Mutational study of a nanobody interface with hemerythrin

A phenylalanine on a helix of hemerythrin from Gammaproteobacteria marks the site considered here. Together with nearby leucine and valine side chains, it forms a hydrophobic patch bordered by polar and charged residues, which the starting nanobody meets with CDR1 and CDR3. All structures and binding effects below are model predictions, and experiments might show otherwise.

The target sequence is: MPLITWSKDLSVGIESIDQQHKELISIINTLNDAMSLEDPRDIFRKSFTDLTQYTKKHFAYEEELFEKYGYQENIEHKRQHDELIVQLNELKDKFDHYQMDMTEQVMQFLKDWLTYHIQKSDKDYSQFLISCGAK

The starting nanobody sequence is: QVQLVESGGGLVQAGGSLRLSCAASGSFIFIIDMGWYRQAPGKQREVVATSKAAWGIEYADSVKGRFTISRDNDKNTVDLQMNNLKPEDTADYYCRARVMLENGNAEDYWGQGTQVTVSS

A model of the two together, with the target as the first chain:
């Protein structure tokens, strides 16, 4: 069973954002699946890099929508995005320098990191953006 | 090792204000959550305010509008500004943090507590 299973509860009602969330979920599930491999380090490194790069792309996409449609809480959401990126970079840096093990607790943090972002932050803006015609 | 140190407690008259501060020190990657709990004599420890990882500030109903939690990730501190204090706010106040350690484990830490007394 994957670490994160897509369900309607994770949808924010905007197809472009839902597809990007599904891609982030896929990357995290790849990291989790590698936990059971004999020699997972190359997969961990690639998946951490993919997660970092796609997260920055995804947050930039959301921030472009916030500016385009004038979402009132955009400064606070950008602050939240920046904090999530800092946390992810700190984990990646420790992993890359052999200063952190990949553990179930790190994977649980990444699961919570993404699902909390979707369920608390992204749903806050979704009705506004939908009313403005975002797809 | 991670340590949490609280400060700022004391005696204050009803209607007054206090600011509590908690600083985390030690070896860790980052702090996942920080918050304040309190325990009045003869009562169970209860949550007062929490600042969850990146997203959530939550307050107990009894302190909404009067207390404000703030967090400084550069200094690894969490503060609790307490305004319009009431005698029922009298308690020992404890800082709690859930911390991502460098070995990849996540653990909970508590401070020693700081006493707040609100006189009528």

Residues are numbered sequentially along each chain, without an antibody scheme. The phenylalanine is target F109, and binder F30, I32 and M100 rest against it. Around them, binder W55 lies on target Y116, framework N73 hydrogen-bonds to target E83, and binder E102 forms a salt bridge with target K94. Both chains have a methionine at position 100. Each mutant is made from and compared with the current lead, initially this starting design.

For the M100F mutant, the interface is predicted to bind worse. The CDR3 methionine sits against target V106 and F109, and phenylalanine keeps both while also reaching L91. The added contact brings no net benefit, perhaps because a rigid ring fits the patch less well than a flexible chain.

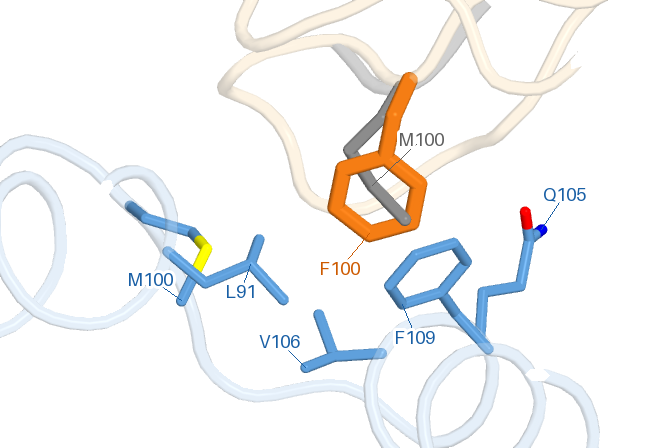
Binder M100F near target L91, V106 and F109, with the old side chain gray, the new one orange and target residues blue. Throughout, dashed lines are the polar contacts of just the one model drawn; some don't hold up in repeat predictions, and the text doesn't count them.

With W55L/G104F, the modelled complex seems far more loosely bound. In the lead, W55 of CDR2 contacts target Y116, and the backbone of G104 in CDR3 hydrogen-bonds to target T103. The mutant cannot be placed reliably on the target, and the loss cannot be assigned to either mutation.

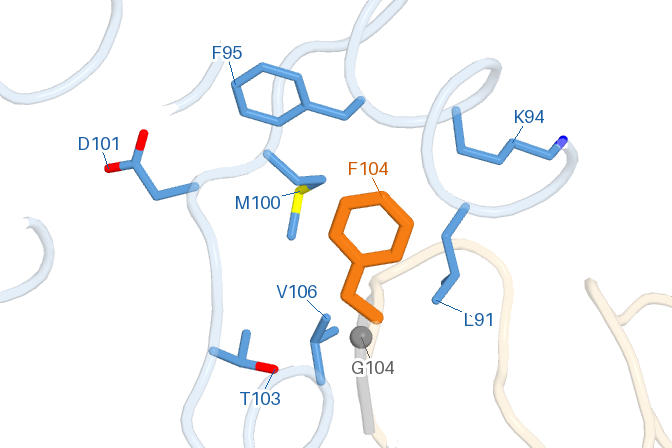
Binder G104F beside target D101, T103 and V106.

Incorporating M100I is expected to reduce affinity sharply. Where methionine lies on target V106 and F109, isoleucine yields no dependable binding geometry. The two are similar in size and both hydrophobic, so branching next to the backbone is a plausible cause.

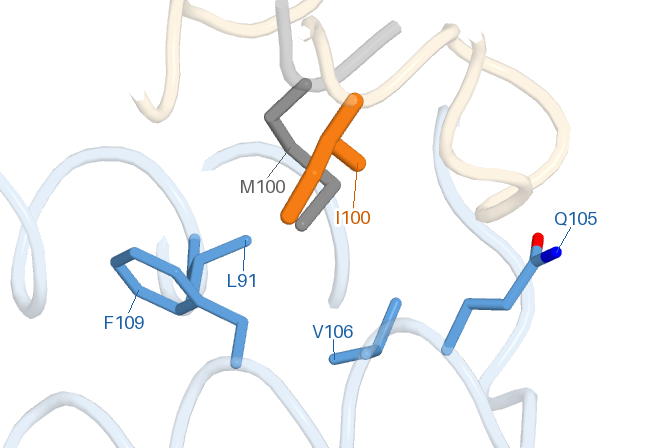
Binder M100I with target L91, Q105, V106 and F109.

When introduced into this binder, I32M impairs predicted binding. This CDR1 position touches target F109 before and after, and binder W55 even gains a contact with target W113. The contacts do not explain the decline, and isoleucine stays.

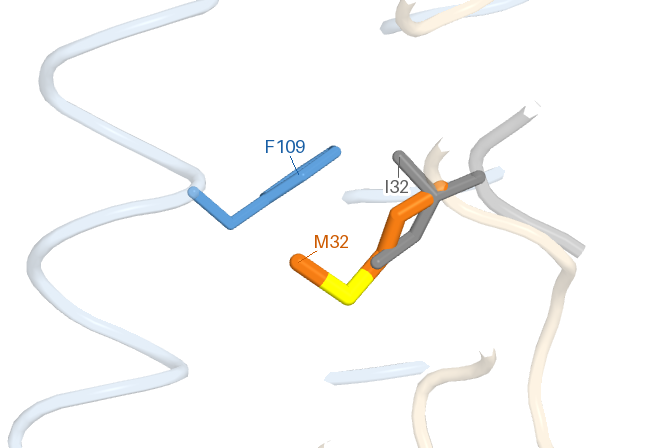
Binder I32M next to target F109.

Relative to the current lead, I29R/N105L greatly reduces predicted binding. In CDR1, I29 nestles among target E90, L91, K94 and M100, while N105 of CDR3 leans on target Q105. The mutant's placement is uncertain. Arginine may be unwelcome beside a lysine and nonpolar side chains, but its effect is not separated from that of N105L.

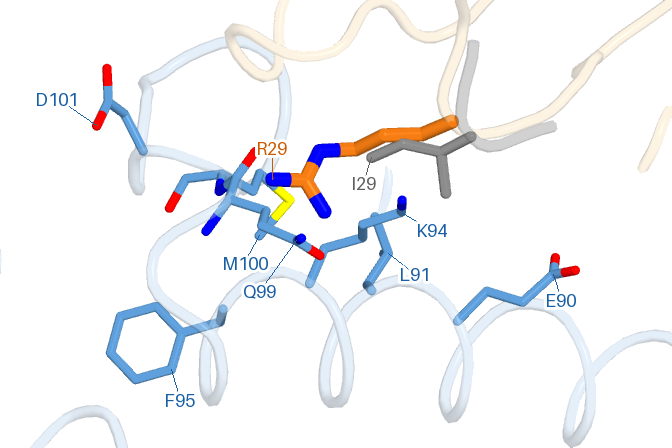
Binder I29R, overlaid on the earlier design's pose, among target E90, L91, K94 and M100.

Here I29F is examined, and computed binding is much diminished by it. The isoleucine's contacts with target E90, L91, K94 and M100 give way to a poorly defined complex. Since phenylalanine is also hydrophobic, the difficulty probably lies in its bulk or flat shape.

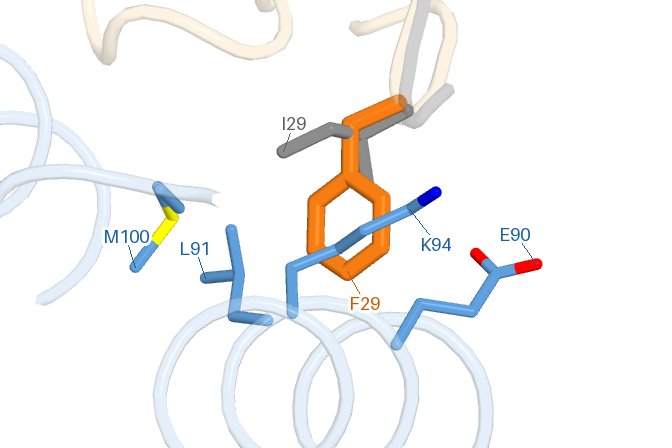
Binder I29F, overlaid on the earlier design's pose, with target E90, L91, K94 and M100.

For the M100W mutant, the interface is predicted to bind far worse. No trustworthy arrangement replaces the methionine's packing against target V106 and F109. Taken with the phenylalanine and isoleucine results, this suggests that the position needs a slender, unbranched chain that can conform to the patch.

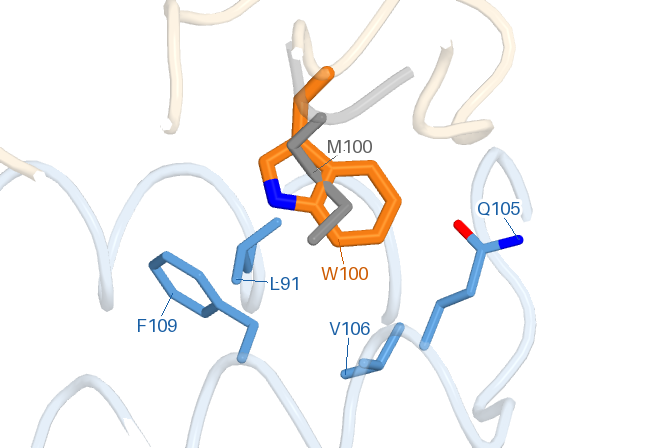
Binder M100W near target L91, Q105, V106 and F109.

With G104D/N105G, the modelled complex seems more loosely bound. Position 104 loses its backbone hydrogen bond to target T103 and only grazes Q105, while position 105 trades packing on target Q105 for faint contact with T103 and Q105. The backbone bond from binder A106 to target Q105 also disappears. New contacts from binder A54 to target Q80 and binder M100 to target L91 apparently fail to compensate.

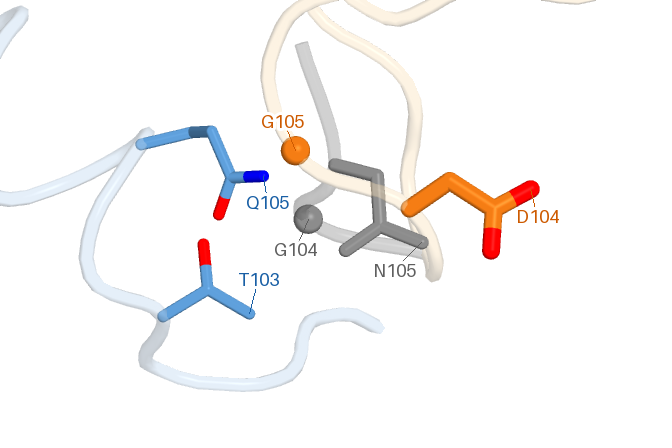
Binder G104D/N105G beside target T103 and Q105, with the old binder overlaid on the new pose.

Incorporating N103K is not expected to alter affinity appreciably. This CDR3 asparagine only brushes target D101 and T103, and lysine extends the same light contact to target Q99 and M100. The side chain appears peripheral, and the mutation is not kept.

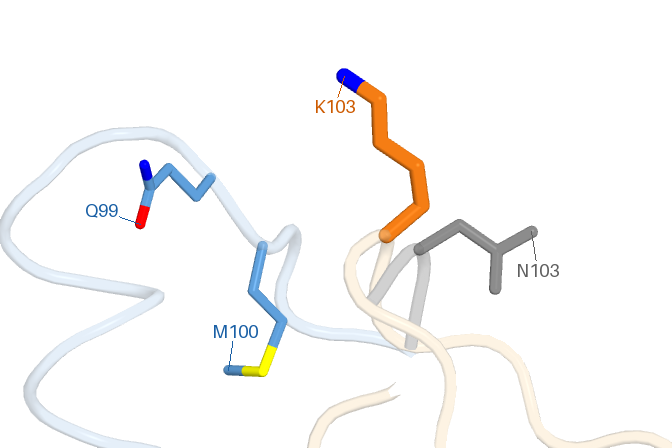
Binder N103K near target Q99 and M100.

When introduced into CDR2, A53M has essentially no effect on predicted binding. Alanine scarcely reaches target Q87, whereas methionine lies against F109, D112 and W113. The cost of ordering a long side chain may offset the added packing. The starting design remains the lead.

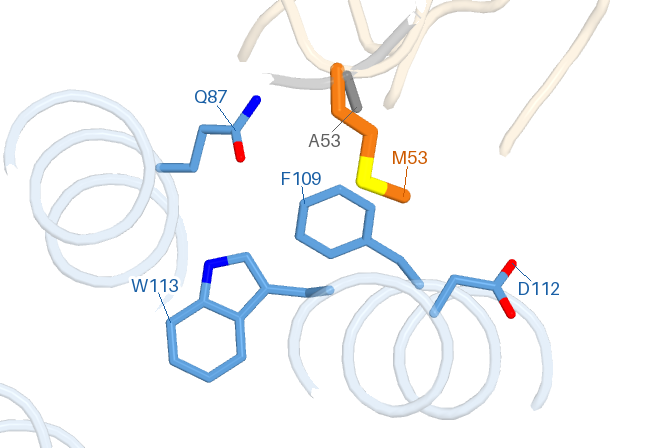
Binder A53M with target Q87, F109, D112 and W113.

What F30W/E102D does to predicted binding is reduce it severely. Binder F30 normally fits among target Q87, E90, L91 and F109, and E102 pairs with target K94, but the mutant has no well-determined position. A larger ring could crowd the patch and a shorter acid could miss the lysine, though neither effect is isolated.

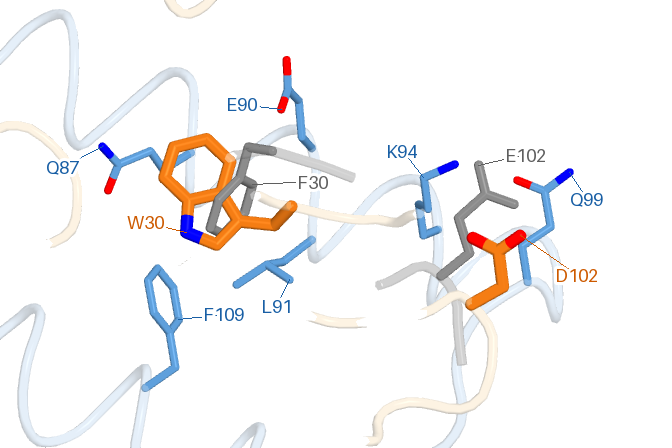
Binder F30W/E102D with target Q87, E90, L91, K94 and F109.

Here A54P/G56F is examined, and computed binding is enhanced by it. In CDR2, G56 has no persistent partner, whereas F56 lies against target Y116 and K120, and binder W55 leaves Y116. Position 54 shifts its glancing contact from target Q80 and L84 to E83. In CDR3, N103 gains a backbone-to-backbone hydrogen bond with target D101, and A106 settles against target Q105. An aromatic ring plausibly suits the tyrosine and the lysine's aliphatic stem, and proline may stiffen the loop, but the credit belongs to the pair. This mutant becomes the current lead.

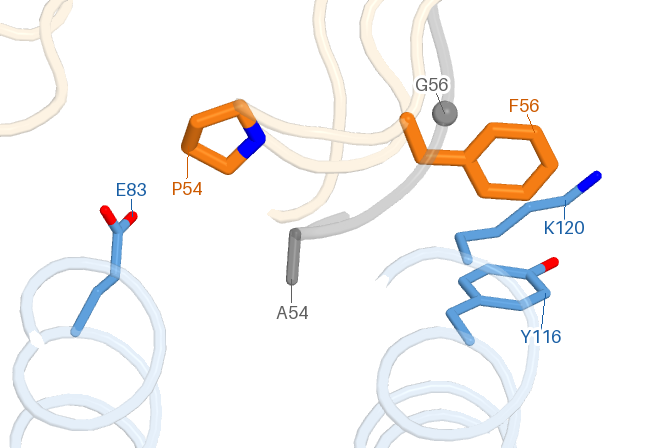
Binder A54P/G56F near target E83, Y116 and K120, with the old binder overlaid on the new pose.

For the R98A/G104D mutant, the interface is predicted to bind far worse than that of the new lead. R98 of CDR3 has only marginal contact with target D112, while the G104 backbone bonds to target T103. The mutant complex is too uncertain to interpret. Glycine may permit a loop shape that aspartate disfavors, although losing the arginine could also matter.

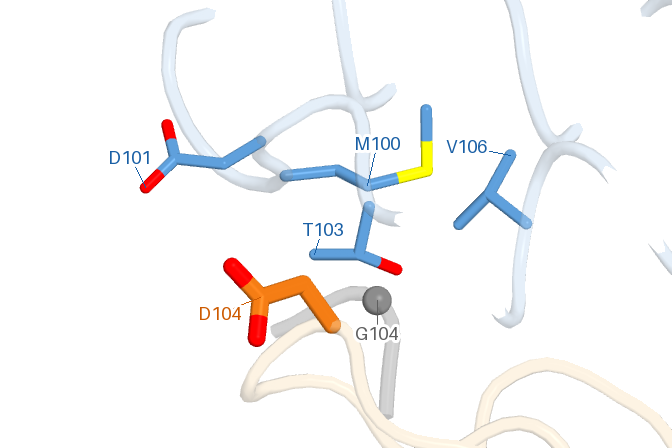
Binder G104D beside target M100, D101, T103 and V106.

With W55G, the modelled complex seems more tightly bound. In the current lead, the tryptophan rests on target Q80 and L84, whereas glycine merely skims R79, Q80 and K120. Binder P54 takes over the packing against Q80 and L84, and A53 reaches target Y116, although the bond between binder N103 and target D101 is lost. Removing the bulky ring seems to let its neighbors sit closer. W55G joins A54P/G56F in the lead.

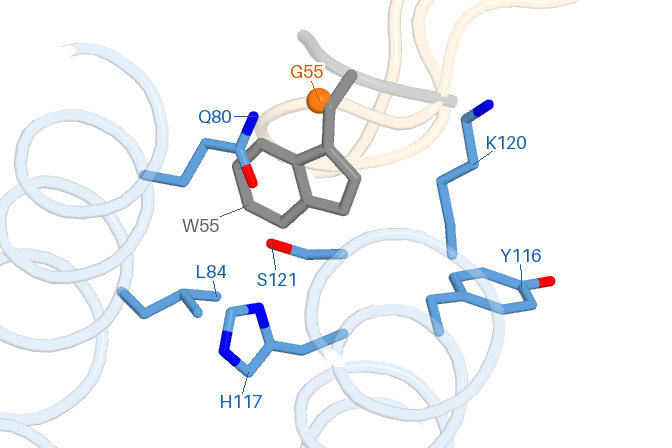
Binder W55G among target Q80, L84, Y116 and K120.

Incorporating E102S/A106L is expected to reduce affinity greatly. Serine loses the salt bridge to target K94 and lies only loosely near target Q99, M100 and D101. Leucine still contacts target Q105 but lacks the alanine's backbone hydrogen bond to it. These polar losses probably outweigh a new contact between binder M100 and target L91.

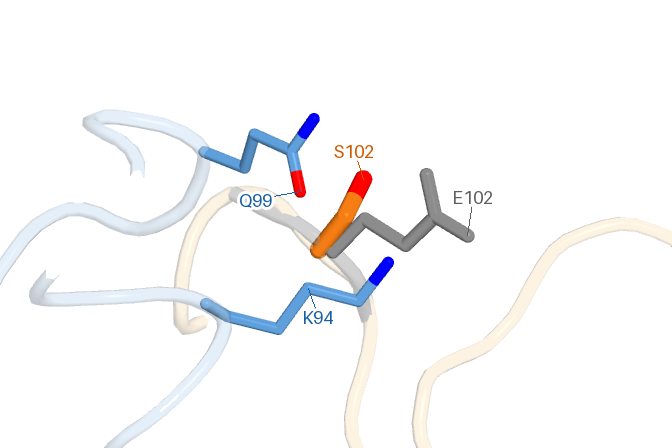
Binder E102S with target K94 and Q99.

When introduced into the lead, I29A/I32E strongly impairs predicted binding. Binder I29, now seated against target E90, K94 and M100, becomes an alanine that hardly reaches E90 and K94. E32 still meets target F109 but brings a charge to a nonpolar ring. Both lost packing and the cost of desolvating a carboxylate may contribute.

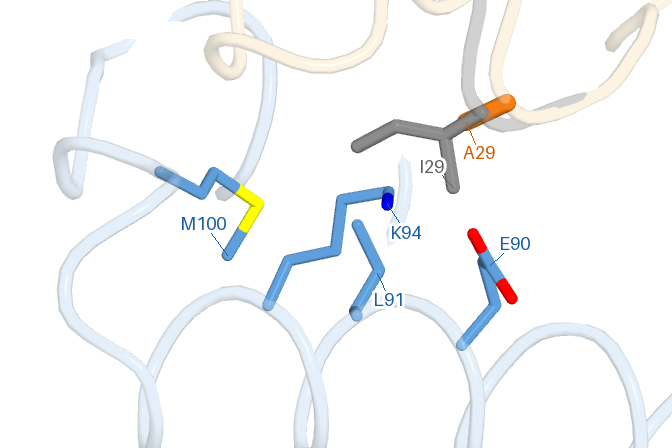
Binder I29A among target E90, L91, K94 and M100.

Relative to the current lead, F56G/M100I reduces predicted binding by a wide margin. It removes the ring lying on target Y116 and K120 and replaces the methionine on target V106 and F109, leaving no reliable placement. M100I alone is already very damaging in the starting design, so this mutant does not reveal the worth of F56.

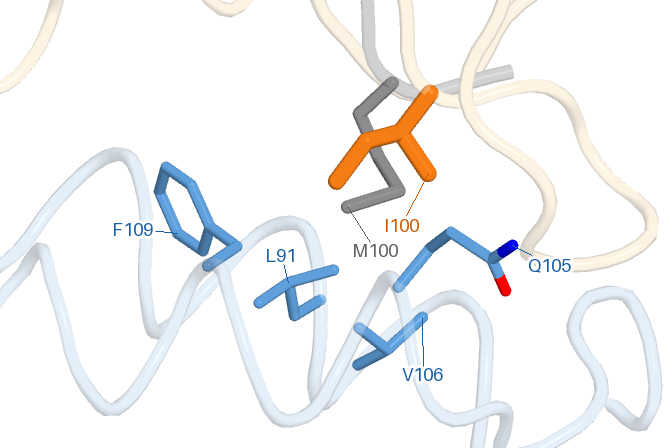
Binder M100I beside target L91, Q105, V106 and F109.

Here E102P/G104S is examined, and computed binding is diminished by it. Proline gives up the salt bridge to target K94 for slight contact with target Q99 and M100. Serine keeps the backbone bond to target T103, rests against that residue and adds a hydrogen bond to the backbone of target D101. The lost charge pair or proline's rigidity may outweigh these gains, though neither mutation is tested alone.

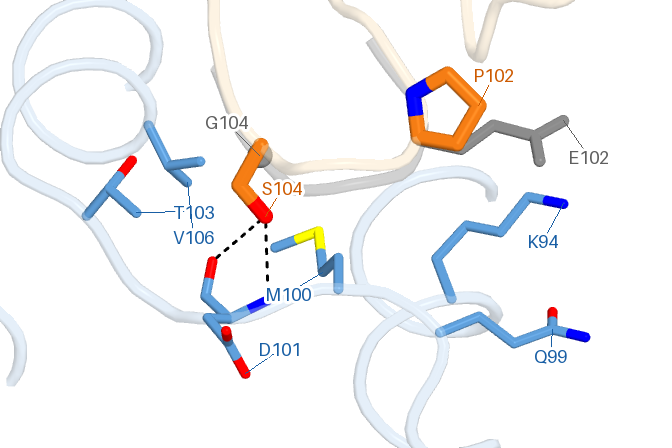
Binder E102P/G104S with target K94, Q99, M100, D101 and T103.

The best design overall carries A54P/W55G/G56F, has a confidently modelled interface and is predicted to bind far better than the start.

Its sequence is: QVQLVESGGGLVQAGGSLRLSCAASGSFIFIIDMGWYRQAPGKQREVVATSKAPGFIEYADSVKGRFTISRDNDKNTVDLQMNNLKPEDTADYYCRARVMLENGNAEDYWGQGTQVTVSS

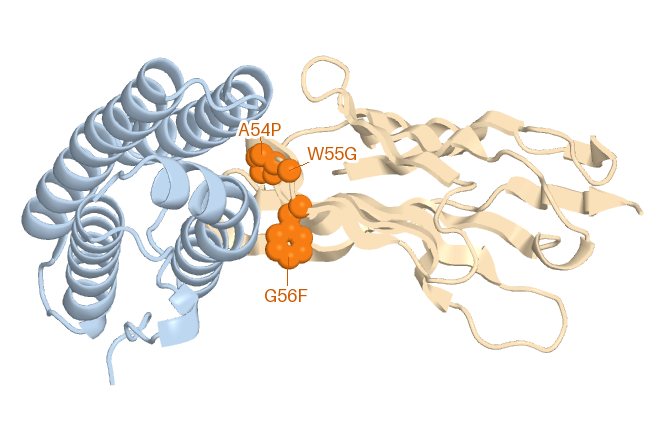
The whole final complex, with the target pale blue, the binder pale orange and side chains that differ from the start as orange spheres.

Against this target, the predictions favor a closely fitted hydrophobic center, with binder F30, I32 and a flexible M100 around target F109, and a medium-sized aliphatic residue at 29 against target E90, K94 and M100. In CDR2 they favor proline at 54 on target Q80, E83 and L84, glycine at 55, and an aromatic ring at 56 on target Y116 and K120. The preferred polar rim keeps binder E102 paired with target K94, N73 bonded to target E83, and the backbones of G104 and A106 bonded to target T103 and Q105. N73 is untested, however, and the evidence for F30 and the rest of the rim comes from paired mutations.

Longer side chains at binder positions 53 and 103 add contact without predicted gain. The changes to avoid, according to the predictions, are rings or branching at binder 100, a ring at 29 and methionine at 32, and probably also charges at 29 or 32 and any mutation that costs CDR3 its salt bridge or its backbone bonds to target T103 and Q105.